Interviewer: What is the target, and where does the binder sit?

Designer: It is a TM2 domain protein from Prevotella. The site is a largely helical, hydrophobic surface with a few charged residues, covered by a two-helix minibinder. All structures and outcomes here are computed, not measured.

Interviewer: The target sequence is MDAQSIDQLMMLNGNKLPMEALQEVRNMLEGMDAQTARIRFAVMKDPLIALILSIFAGTLGVDRIYVGDIGLGVLKLITCGGFFIWYLYDLFVIMDKAREKNYWLLKTGVDC

The starting binder is SLGKLLRVLRALISAARTADRARRTALRIAETGDEESVERAERHVLRVNELSVRRMLEAVREAA

Computed backbone of the complex, before any changes:
């Protein structure tokens, strides 16, 4: 892809990726087809939505289900947010979990 | 109530699975599809993701 297209994608979607990986991501996009890059960014999970779900529905495990951790989400639901402690923990980490999943999606092209 | 909890869980998993299928399909189309198919897949996944979040929130509201 050209630098202008990479800059546009990073401006719109850079918050969805770990800050430590942003330079590596730019390097990957230089070798990536524009259509492939557009789709991979389009399927990414939004860390802000994950945080909102954590705040308002985190005891039901909705935040974990959103980021793709369905088993953990179910466990969180049946334990009522892990007796509140798991709920509080996820308020601090759920955005980074979403960003980590997005990074691996971009790198591998496989959604897990 | 146990019945209410199971309905909420089923709705959440259903919404997540629908979005996951759309995302996986779009990723496959990006590797092998033509430009028109990729654009359609991009629009479709964005629409499905938005609907999935709305369905999750609706299920939570019904549990309240």
């Amino acid at each position: 892809m050209d630098a202008q297209s990479i800059d546009q994608l990073m401006m719109l979607n850079g918050n969805k990726l770990p800050m430590e990986a942003l330079q590596e991501v730019r390097n990957m996009l230089e070798g990536m087809d524009a259509q492939t890059a557009r789709i991979r960014f389009a399927v990414m999970k939004d860390p802000l939505i994950a945080l909102i779900l954590s705040i308002f529905a985190g005891t039901l495990g909705v935040d974990r289900i959103y980021v793709g951790d369905i088993g953990l989400g179910v466990l969180k639901l049946i334990t009522c947010g892990g007796f509140f402690i798991w709920y509080l923990y996820d308020l601090f980490v759920i955005m980074d979990k979403a960003r980590e999943k997005n990074y691996w999606l971009l790198k591998t092209g496989v959604d897990c | 109530s146990l019945g209410k909890l199971l309905r909420v869980l089923r709705a959440l998993i259903s919404a997540a699975r629908t979005a996951d299928r759309a995302r996986r399909t779009a990723l496959r189309i990006a590797e092998t599809g033509d430009e028109e198919s990729v654009e359609r897949a991009e629009r479709h996944v964005l629409r499905v993701n938005e609907l999935s979040v709305r369905r999750m929130l609706e299920a939570v509201r019904e549990a309240a």

What happens to binding with serine in place of the binder's Ile13 and aspartate in place of both Glu39 and Glu42?

Designer: Ile13 grazes target Ile70 and Val74, while Glu39 brushes target Arg38 and Glu42 forms a salt bridge with it. Predicted binding erodes sharply, with no reliable pose. Aspartate at 42 may be too short for the bridge.

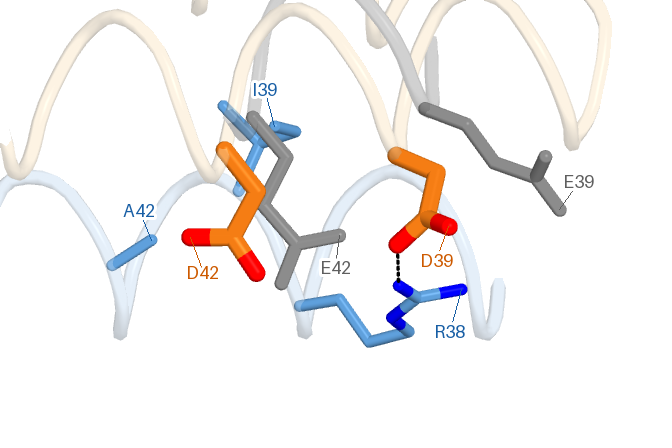
Aspartates in place of Glu39 and Glu42 near target Arg38, with old side chains gray, new ones orange and target residues blue. These views use one predicted model apiece and draw its polar contacts as dashes; the text counts only contacts that most of the models share.

Interviewer: Back on the starting design, which way does affinity move with isoleucine in place of Asp20, serine for Ala26 and phenylalanine for Leu57?

Designer: Asp20 sits near the target's like-charged Asp111, Ala26 against its Ile39, and Leu57 against its Leu53. Affinity is predicted to drop steeply, and no convincing complex forms. Added polarity or bulk may spoil those hydrophobic contacts.

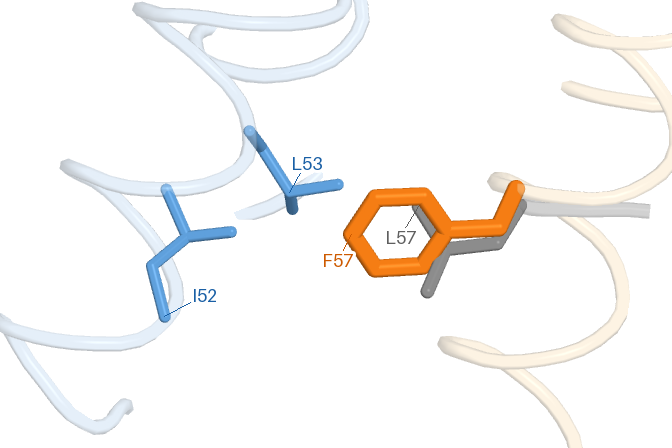
Phenylalanine in place of Leu57, near target Ile52 and Leu53.

Interviewer: Would histidine in place of Arg23, lysine for Glu35 and glutamine for Leu46 help or hurt?

Designer: Arg23 bridges to target Asp111 and hydrogen-bonds to Val43's backbone, but lies beside the target's positive Lys45. Glu35 touches target Gln35, and Leu46 skims Ala42. The changes help in the prediction, making this the working design. His23 rests on Val43, binder Asn49 gains a hydrogen bond to Ala42's backbone, and binder Met56 meets target Tyr66. Less charge repulsion may contribute, though no change is isolated.

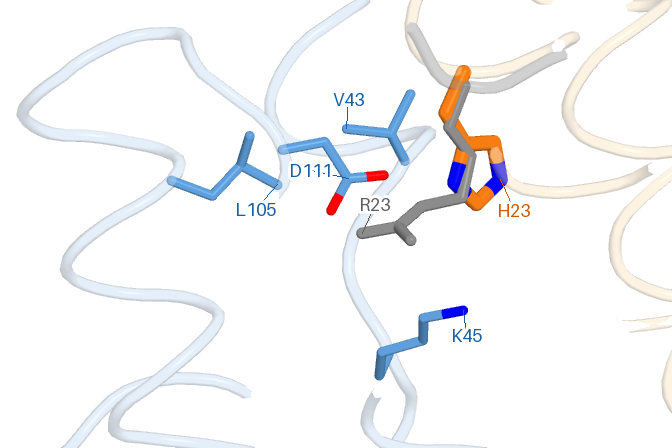
Histidine in place of Arg23, near target Val43, Lys45 and Asp111.

Interviewer: How does binding respond to leucine in place of Ala16 and methionine for both Leu27 and Ala41?

Designer: The alanines make only glancing contacts, while Leu27 nestles among target Arg40, Val43, Leu105 and Asp111. Modelled binding erodes. Leu16 reaches target Ile65 and Ile70, but Met27 shifts toward the target's terminal loop, and leaving Arg40 and Val43 may outweigh that gain.

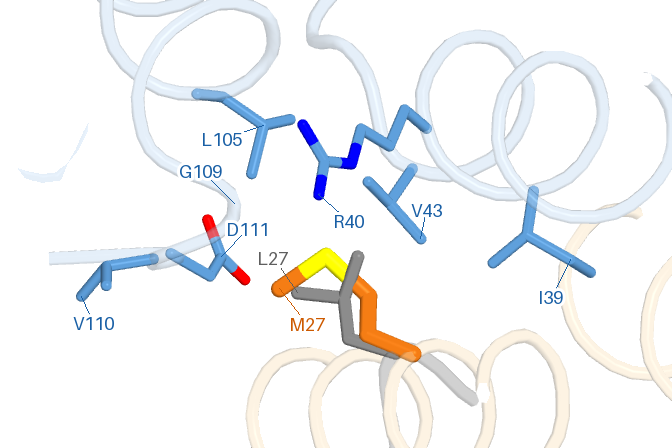
Methionine in place of Leu27, near target Arg40, Val43 and Leu105.

Interviewer: Where does affinity go with arginine in place of His23, glutamate for Lys35 and threonine for Ser37?

Designer: His23 contacts target Val43, Lys35 grazes Gln35, and Ser37 has no steady partner. Predicted affinity falls a long way. Arginine regains its bridge to Asp111 but again crowds target Lys45, and the backbone bond from binder Asn49 disappears. The bridge seems not to repay those costs.

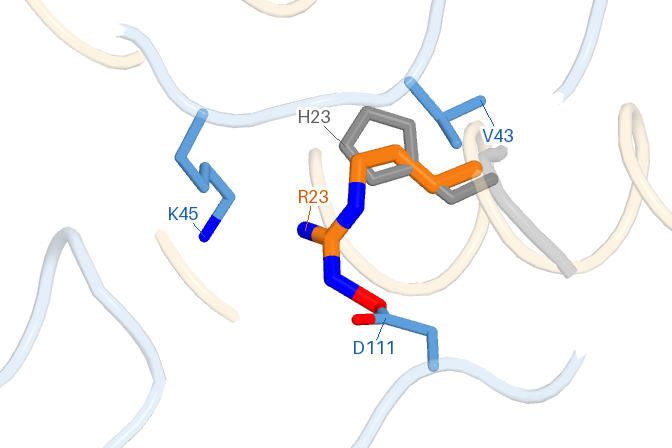
Arginine in place of His23, near target Val43, Lys45 and Asp111.

Interviewer: Is it a help or a hindrance to put alanine in place of Leu12, valine for Thr25 and methionine for Asn49?

Designer: Leu12 lies on target Val62 and Ile65, Thr25 makes no lasting contact, and Asn49 bonds to target Ala42. It is a severe hindrance in the model, leaving the binder's position uncertain. Methionine cannot supply asparagine's hydrogen bond, which is one plausible cause.

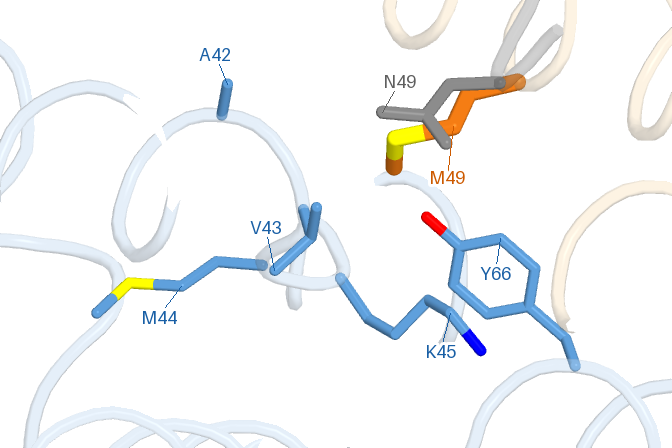
Methionine in place of Asn49, near target Ala42 and Tyr66.

Interviewer: What do glutamine in place of Leu9, phenylalanine for His23 and histidine for Val38 do to binding?

Designer: On the target, Leu9 covers Val74 and Leu77, His23 meets Val43, and Val38 touches Gln35 and Ile39. Computed binding weakens greatly. Gln9 hydrogen-bonds to the target backbone at Leu60 and Gly73, His38 bonds to Gln35, and Phe23 keeps Val43. Burying polar groups may cost more than those bonds return.

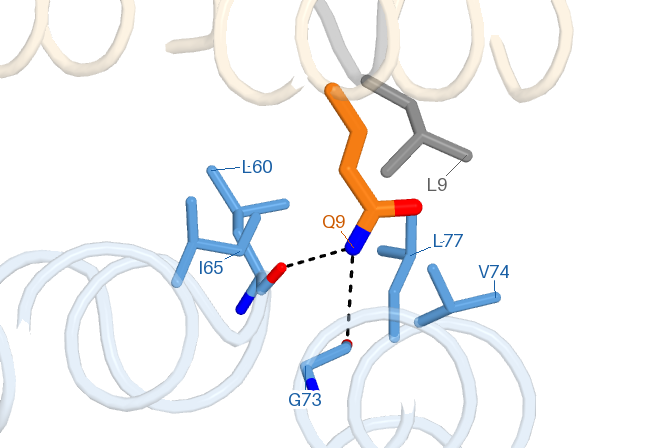
Glutamine in place of Leu9, near target Leu60, Gly73, Val74 and Leu77.

Interviewer: Does affinity rise or fall with methionine in place of Ala26 and alanine for both Glu42 and Val53?

Designer: Their target partners are Ile39 for Ala26, Arg38 for Glu42, and Ile49 and Tyr66 for Val53. It is expected to fall heavily, and no dependable pose emerges. The step removes a charge partner, trims a hydrophobic contact and may crowd Ile39.

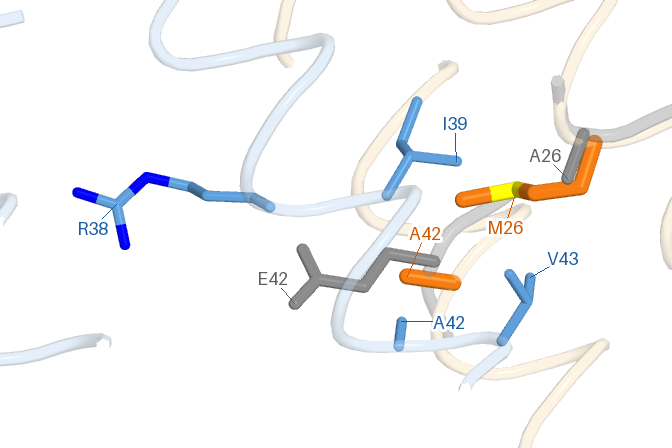
Alanine in place of Glu42 and methionine in place of Ala26, near target Arg38 and Ile39.

Interviewer: Would the interaction benefit or suffer from tyrosine in place of Leu9, histidine for Asp20 and isoleucine for His23?

Designer: Leu9 sits on target Val74 and Leu77, Asp20 near Asp111, and His23 on Val43. It suffers badly in the prediction. Tyr9 makes the backbone bonds glutamine did, and His20 bonds to Asp111. Binder Leu12 again loses target Ile65, so a polar group at 9 may disturb neighboring packing.

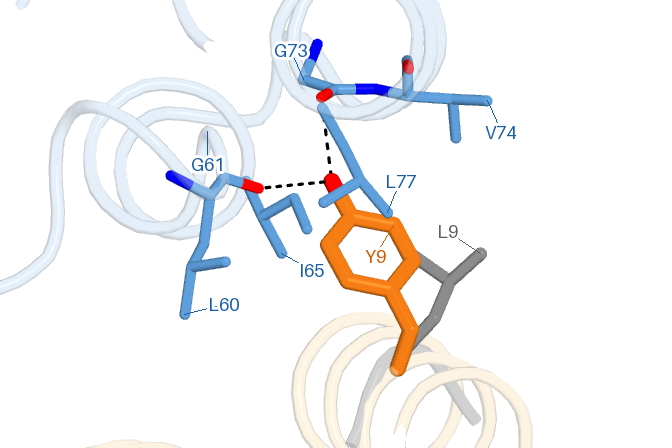
Tyrosine in place of Leu9, near target Leu60, Ile65 and Gly73.

Interviewer: How is binding affected by alanine in place of Leu12, valine for Ala26 and arginine for Leu27?

Designer: All three make hydrophobic contacts, including target Val62, Ile39 and Leu105 respectively. Predicted binding erodes severely, with no settled placement. Arginine at 27 would bring positive charge beside target Arg40, and valine may be too bulky at 26.

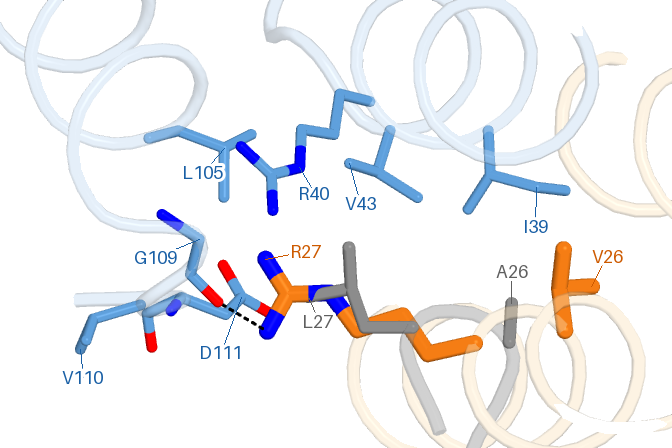
Arginine in place of Leu27 and valine in place of Ala26, near target Ile39, Arg40 and Leu105.

Interviewer: Which direction does affinity take with lysine in place of His23, phenylalanine for Val38 and tryptophan for Leu57?

Designer: His23 touches target Val43, Val38 meets Gln35 and Ile39, and Leu57 lies on Leu53. Far downward, by prediction, and the pose is unresolved. Lysine may repel target Lys45, and the large rings may not fit.

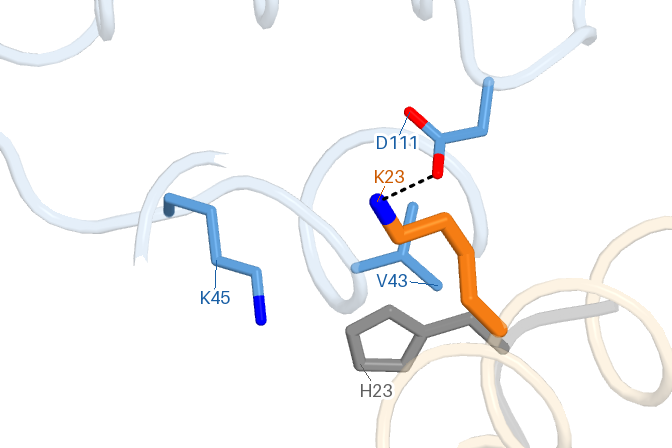
Lysine in place of His23, near target Val43, Lys45 and Asp111.

Interviewer: Do valine in place of Leu5 and arginine for both Lys35 and Glu42 help or hurt?

Designer: Leu5 skims target Leu60, Lys35 skims Gln35, and Glu42 pairs with Arg38. They hurt greatly in the model, which finds no trustworthy arrangement. Turning that salt bridge into two facing positive charges is a likely reason.

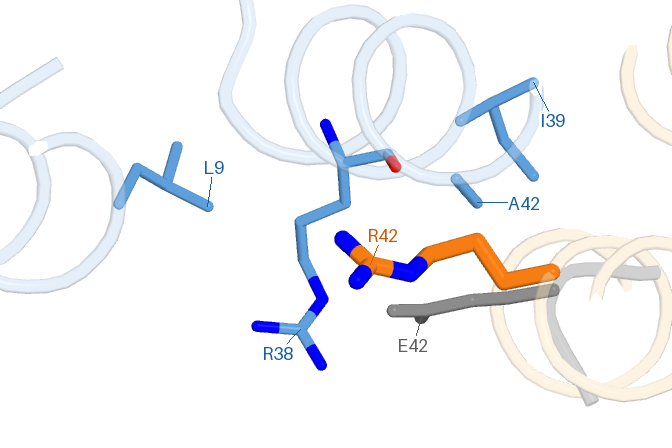
Arginine in place of Glu42, laid onto the earlier design's pose near target Arg38, Ile39 and Ala42.

Interviewer: What becomes of binding with leucine in place of Asp20, proline for Ala30 and aspartate for Glu39?

Designer: Asp20 faces the target's negative Asp111, Ala30 touches its Ile39, and Glu39 has no steady partner. The step boosts predicted binding and becomes the working design. Leu20 lies against target Asp111 and Cys112, Pro30 spans target Gln35, Thr36 and Ile39, and Asp39 bridges to Arg38. Binder Arg24 also bonds to Asp111's backbone. Removing the repulsion may let that loop settle closer.

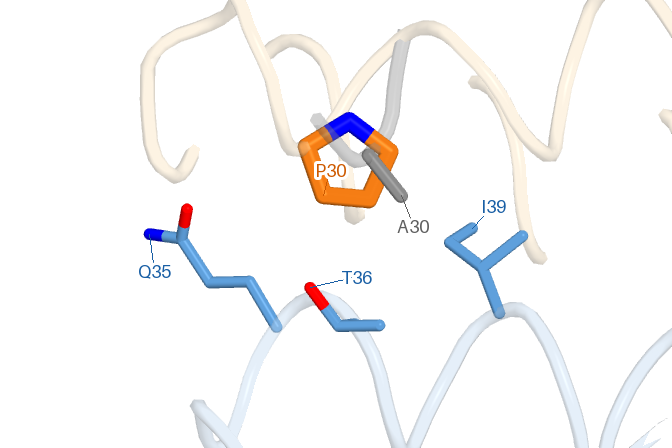
Proline in place of Ala30, near target Gln35, Thr36 and Ile39.

Interviewer: Which way does affinity shift with alanine in place of both Leu12 and Pro30, and glutamate for Asp39?

Designer: Leu12 contacts target Val62 and Ile65, and the others have the partners just described. Neither way: predicted affinity is about level, so the working design stays. Ala12 keeps both contacts, Ala30 keeps only Ile39, and Glu39 loses the bridge. This suggests Leu20 matters most in the previous step, though the change at 12 clouds the comparison.

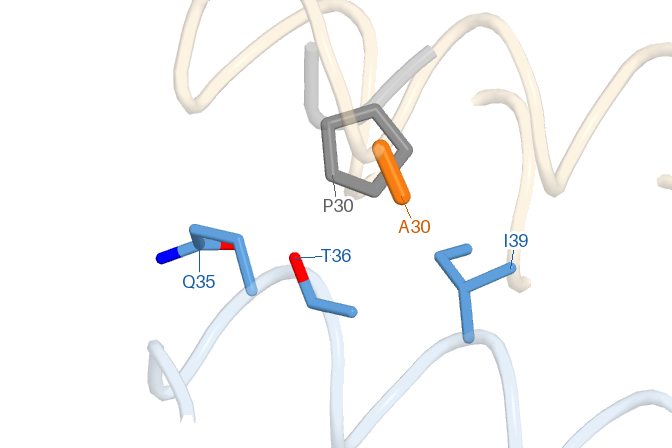
Alanine in place of Pro30, near target Gln35, Thr36 and Ile39.

Interviewer: Would glutamate in place of Ile13, valine for Ala26 and phenylalanine for Ala63 aid or harm the interaction?

Designer: Ile13 now rests on target Ile70, while the alanines brush target Ile39 and Leu60 respectively. The expected harm is large. Val26 and Phe63 engage those partners more fully, but Glu13 holds no contact and binder Met56 loses target Tyr66. Charge probably suits the patch around Ile70 poorly.

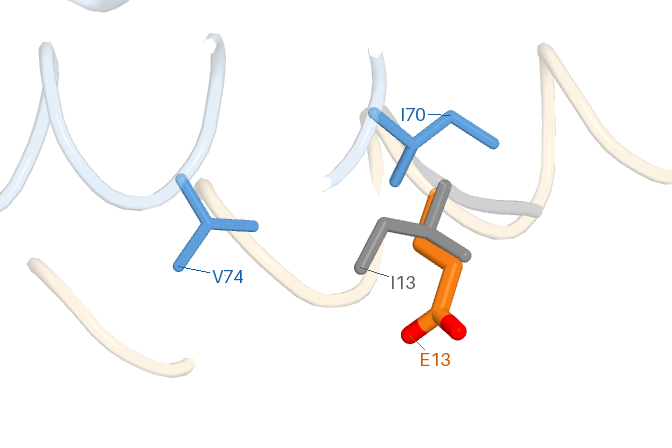
Glutamate in place of Ile13, near target Ile70 and Val74.

Interviewer: How does binding fare with serine in place of Ala26, glycine for Ala41 and lysine for Glu42?

Designer: Both alanines graze target Ile39, and Glu42 bridges to Arg38. Computed binding erodes drastically, without a credible pose. Lysine probably repels Arg38, and glycine may loosen the helix.

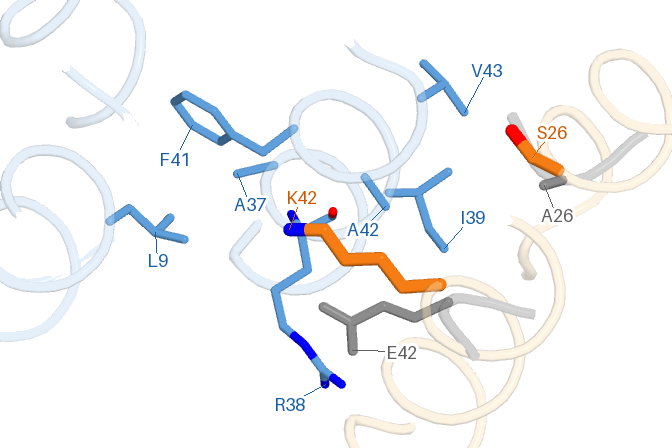
Lysine in place of Glu42 and serine in place of Ala26, laid onto the earlier design's pose near target Arg38 and Ile39.

Interviewer: Which design comes out best overall?

Designer: The one carrying Leu20, His23, Pro30, Lys35, Asp39 and Gln46. It is predicted to bind far better than the start, with a confidently modelled interface. Its sequence is SLGKLLRVLRALISAARTALRAHRTALRIPETGDKESVDRAERHVQRVNELSVRRMLEAVREAA

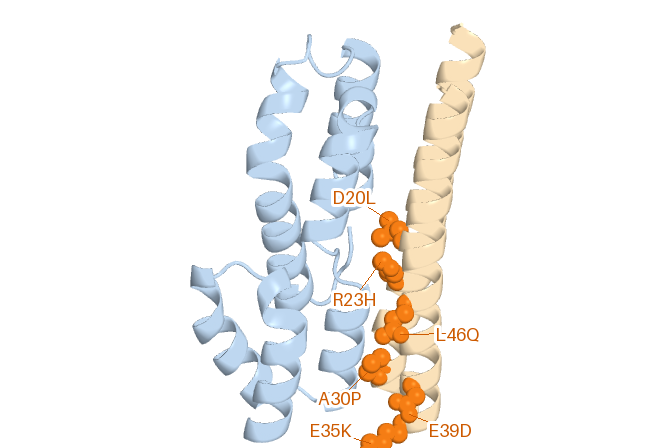
The final complex, with the target pale blue, the binder pale orange and side chains that differ from the start as orange spheres.

Interviewer: What does this target want from a binder?

Designer: The predictions favor aliphatic side chains along its hydrophobic helices, from binder Leu9, Ile13, Val53, Met56, Leu57 and Val60, with Leu27 and Val38 around target Ile39. Position 12 can apparently be leucine or alanine. They also favor uncharged leucine at 20 and histidine at 23 beside target Asp111, asparagine at 49 for the backbone bond, and glutamate at 42 facing target Arg38.

Since the changes come in groups, individual blame is uncertain. Still, every step altering Glu42 loses a reliable pose, and every step replacing Ala26 or His23 fares much worse. The predictions also disfavor positive charge at 23, 27 or 42, and polar groups at 9 or 13, even where they add hydrogen bonds.